Redesigning a Minibinder for a TetR/AcrR Family Regulator

The target was a TetR/AcrR family transcriptional regulator from Tessaracoccus: MTRAAPMPPEQRRAAIVDAALDLMEANGPELTTRMVAEAAGVAEGTIFRVFPTLPDLLGATYSEFLSRERLMVSLEAVELGDTLESKTLGCVRGIVDYFSHIHSVLPPPKHESAPSPNAACVRDAHKERFADLRDWVVATISPHTDELTISPENYSHFLKALAMGMAMARPGGLTPEDITRFALDGARRKDLP

The starting design was a 63-residue minibinder: MDFKDFVDPKMLKAFSEVLKINNKEFQEDYKVVKPLIKSKELLKIFEEISKQMKSELKKLKKQ

The site was largely helical. The binder's first helix ran from target Leu106 past Phe130 and Met164 to a polar patch at His157 and Lys160, while its second helix covered target Ala161, Leu162 and Phe182. All structures and verdicts on binding came from computation, and none was checked by experiment.

The first mutant carried Val33Phe, replacing a first-helix valine that touched target Phe158. The change was predicted to be tolerated, without benefit, so the starting design remained the running best. The ring also reached target Asn154 and His157, but the binder shifted and its Asp29 lost a hydrogen bond to His157, perhaps cancelling the gain.

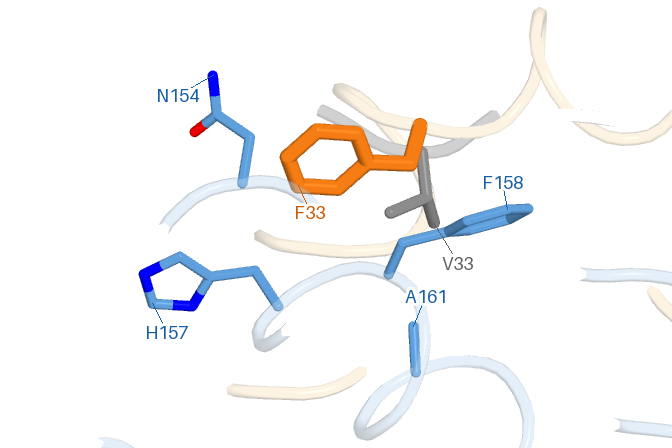
Val33Phe, with the old side chain in gray, the new one in orange, and target Asn154, His157, Phe158 and Ala161 in blue. Each close-up shows one of several predicted models, with close polar atoms joined by dashes; a bond that most other predictions lack is treated as absent in the text.

Phe26Asn replaced a first-helix ring that lay against target Met164. This mutant underperformed in silico and was dropped. It could not be placed reliably on the target, possibly because a small polar amide covered the methionine poorly.

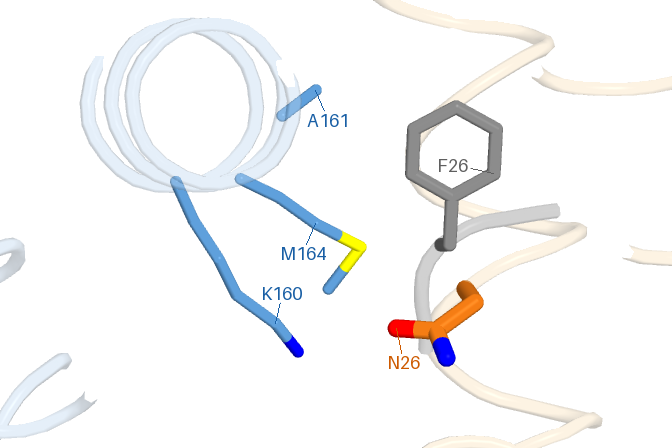
Phe26Asn beside target Lys160, Ala161 and Met164.

One turn earlier, Asn22Phe replaced a residue that hydrogen-bonded to target His126 and touched Phe130 and Met164. The change was expected to enhance affinity greatly, and the mutant became the running best. With the binder repositioned, the ring sat among target Phe99, Ile102, His126, Phe130 and Met168. Filling this largely hydrophobic pocket probably outweighed the lost hydrogen bond.

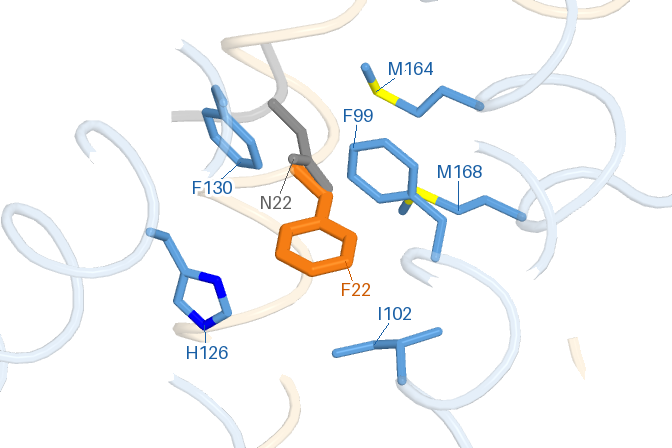
Asn22Phe among target Phe99, Ile102, His126, Phe130, Met164 and Met168.

Phe6Tyr added a hydroxyl to a ring in the binder's N-terminal loop that rested on target Leu106. It was predicted to be severely damaging and was discarded. The tyrosine lay against target Leu54 and Pro55 instead, suggesting that the original nonpolar setting did not suit a hydroxyl.

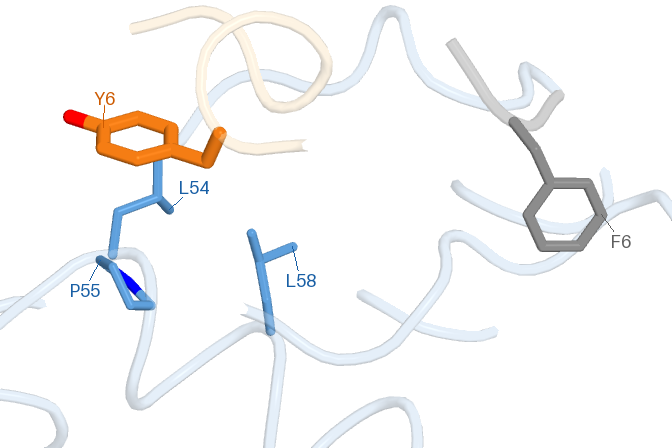
Phe6Tyr near target Leu54, Pro55 and Leu58, with the old binder superimposed on the new pose.

The next mutant combined Leu19Met and Ile37Thr. Leu19, in the first helix, touched target Met168, while Ile37, in the loop between the helices, only grazed target Phe158. The pair outperformed the running best in silico, and both were kept. Met19 additionally reached target Ile102, whereas Thr37 still only brushed Phe158. The flexible methionine may have improved packing, but neither change was tested alone.

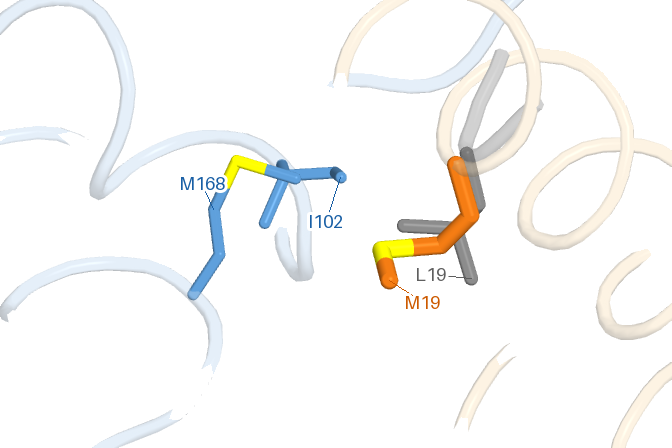
Leu19Met beside target Ile102 and Met168.

Val32Ile enlarged a first-helix side chain that leaned on target His157. Predicted affinity was essentially unchanged, and valine stayed. Isoleucine met the same histidine, its extra methyl group apparently finding nothing new to cover.

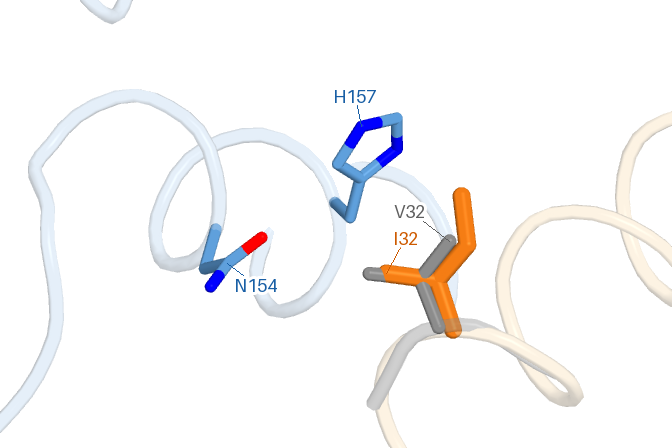
Val32Ile beside target Asn154 and His157.

Val7Ile and Ile21Phe were made together. Val7, in the N-terminal loop, had no lasting partner, while Ile21, in the first helix, touched target Arg123, His126 and Phe130. Expected to reduce affinity, the pair was set aside. Ile7 reached target Pro29 and Leu106, and Phe21 exchanged His126 for Lys127. The binder moved and its Met19 lost target Ile102, so added bulk at either position may have disturbed the existing fit.

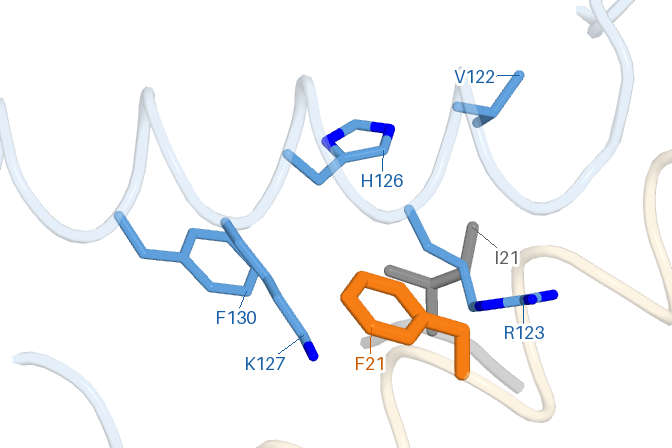
Ile21Phe among target Val122, Arg123, His126, Lys127 and Phe130.

Glu56Gln removed a charge from a second-helix position with no stable target contact. The change was neutral in silico and was not retained. Glutamine found no partner either, which probably explained the indifference.

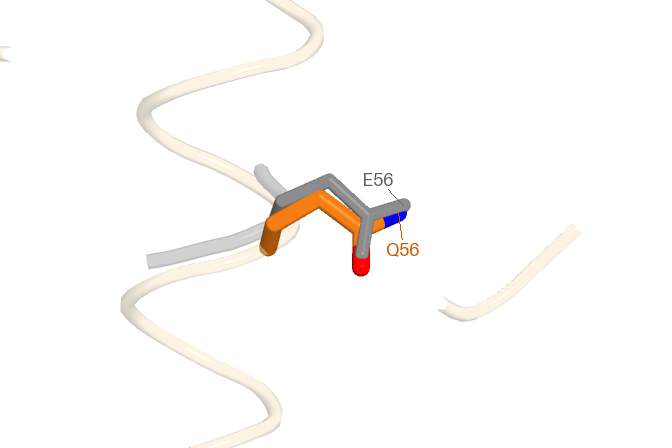
Glu56Gln, with no target residue near enough to be drawn.

Gln27Glu added a charge to the first helix, where glutamine had not consistently touched the target. It was predicted to be tolerated but offered no advantage, so the running best stood. The glutamate likewise stayed out of the interface.

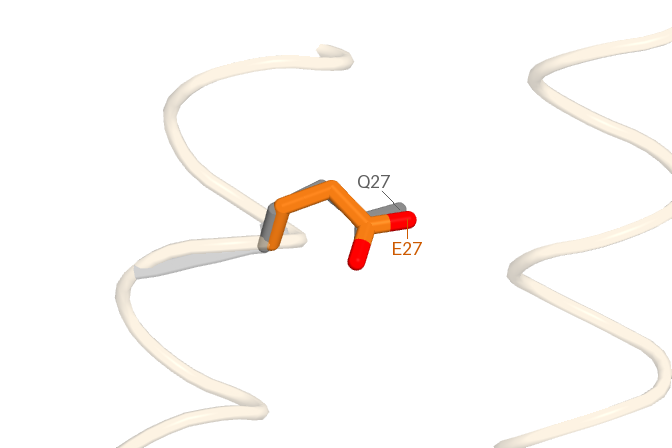
Gln27Glu, with no target residue within drawing range.

Asp29Gln altered a first-helix residue that hydrogen-bonded to target His157, formed a salt bridge with Lys160 and touched Ala161. The mutant underperformed badly in silico and was rejected. No dependable bound arrangement emerged. Glutamine, longer and uncharged, could not preserve the salt bridge and may also have misplaced the hydrogen bond.

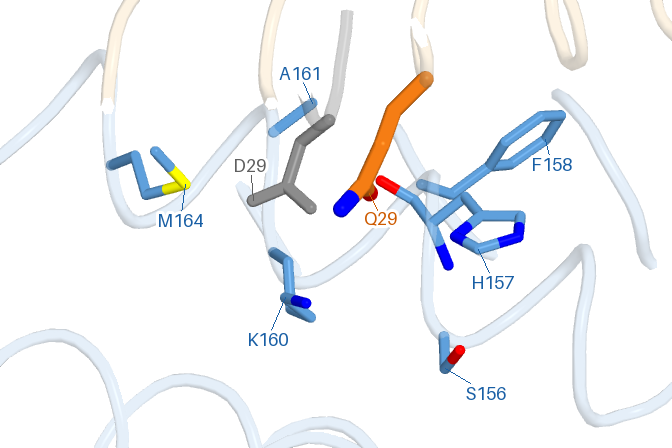
Asp29Gln with nearby target residues, including His157, Lys160 and Ala161.

Met11Gly and Glu25Ser trimmed two first-helix residues. Met11 lay against target Pro29 and Pro109, while Glu25 touched target Phe130 and Met164 and formed salt bridges with Arg134 and Lys160. Together the changes were expected to reduce affinity sharply, and neither was kept. In the shifted complex, the Gly11 backbone hydrogen-bonded to target Ser116, while Ser25 retained Phe130 and made only a hydrogen bond to Lys160. Lost packing, lost charge pairing and glycine's tendency to loosen helices could each have contributed.

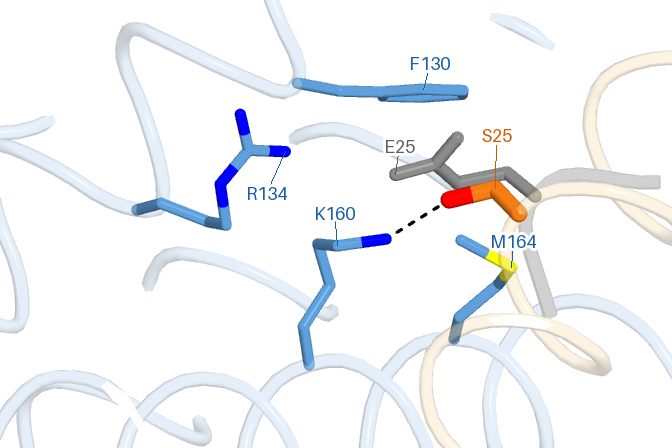
Glu25Ser beside target Phe130, Arg134, Lys160 and Met164.

Phe26Met put a flexible nonpolar chain in place of the ring that now contacted target Ala161 and Met164. It was predicted to be highly damaging, and phenylalanine remained. Methionine kept Met164 but lost Ala161. Taken with the asparagine result, this suggested that the position needed a ring's bulk and shape as well as hydrophobicity.

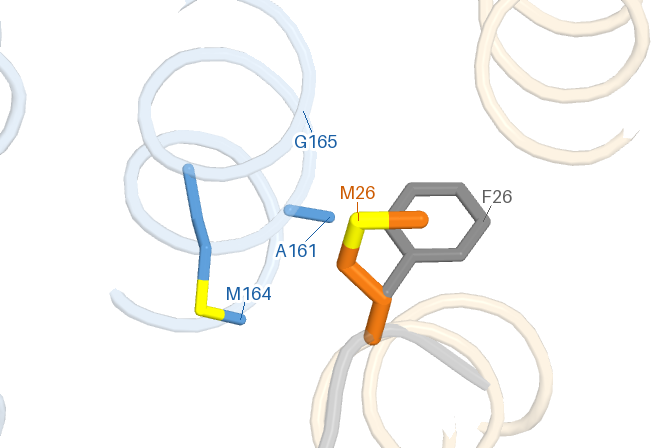
Phe26Met beside target Ala161, Met164 and Gly165.

Asp29Met substituted a nonpolar side chain for the aspartate bonded to target His157 and Lys160. In silico, this mutant greatly underperformed the running best and was abandoned. As with glutamine, its position on the target was uncertain, and both results pointed to a need for the short, negatively charged side chain.

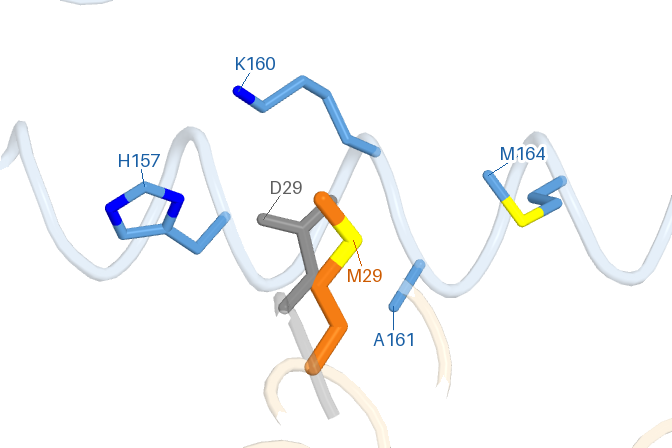
Asp29Met beside target His157, Lys160, Ala161 and Met164.

Phe26Tyr added a hydroxyl to the ring lying on target Ala161 and Met164. The change was predicted to be tolerated, though it did not displace the running best. Tyrosine preserved both contacts, supporting the inference that an aromatic ring was what asparagine and methionine had lacked.

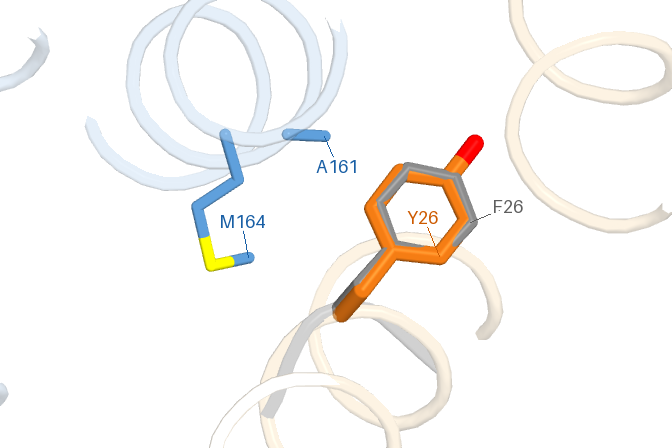
Phe26Tyr beside target Ala161 and Met164.

In the second helix, Phe46Leu shrank a side chain resting on target Ala161 and Leu162. It was predicted to be advantageous and was adopted. Leucine held both contacts. Elsewhere, binder Thr37 gained a hydrogen bond to the backbone of target Gly186 and binder Glu41 reached target Phe182, although binder Glu25 lost its salt bridge to target Arg134. The smaller side chain may have let the helix and adjoining loop settle closer.

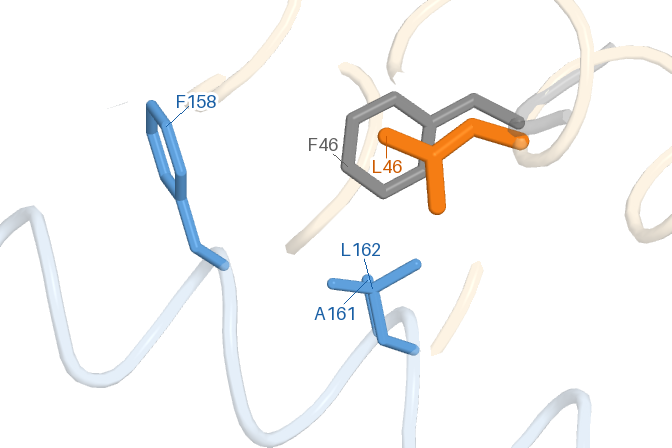
Phe46Leu beside target Phe158, Ala161 and Leu162.

The best design overall carried Leu19Met, Asn22Phe, Ile37Thr and Phe46Leu, and far outperformed the starting design in silico, with a confidently modelled interface: MDFKDFVDPKMLKAFSEVMKIFNKEFQEDYKVVKPLTKSKELLKILEEISKQMKSELKKLKKQ

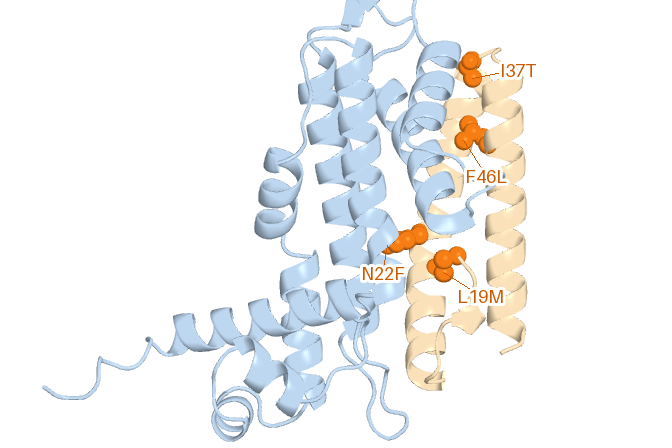
The final complex, with the target in pale blue, the binder in pale orange and the changed side chains as orange spheres.

The predictions favored a hydrophobic face on the binder's first helix, with phenylalanine at position 22 filling the pocket around target Phe99, Ile102 and Phe130, and phenylalanine or tyrosine at 26 covering target Ala161 and Met164. Beside these, they favored aspartate at 29 for target His157 and Lys160, and leucine over phenylalanine at 46. Binder Met19 and Thr37 were supported only as a pair, as was keeping Met11 and Glu25. Positions 27, 32, 33 and 56 accepted the changes tried without gain. The predictions argued against removing the ring at 26 or the charge at 29, placing tyrosine at 6, trimming 11 and 25 together, and enlarging 7 and 21 together.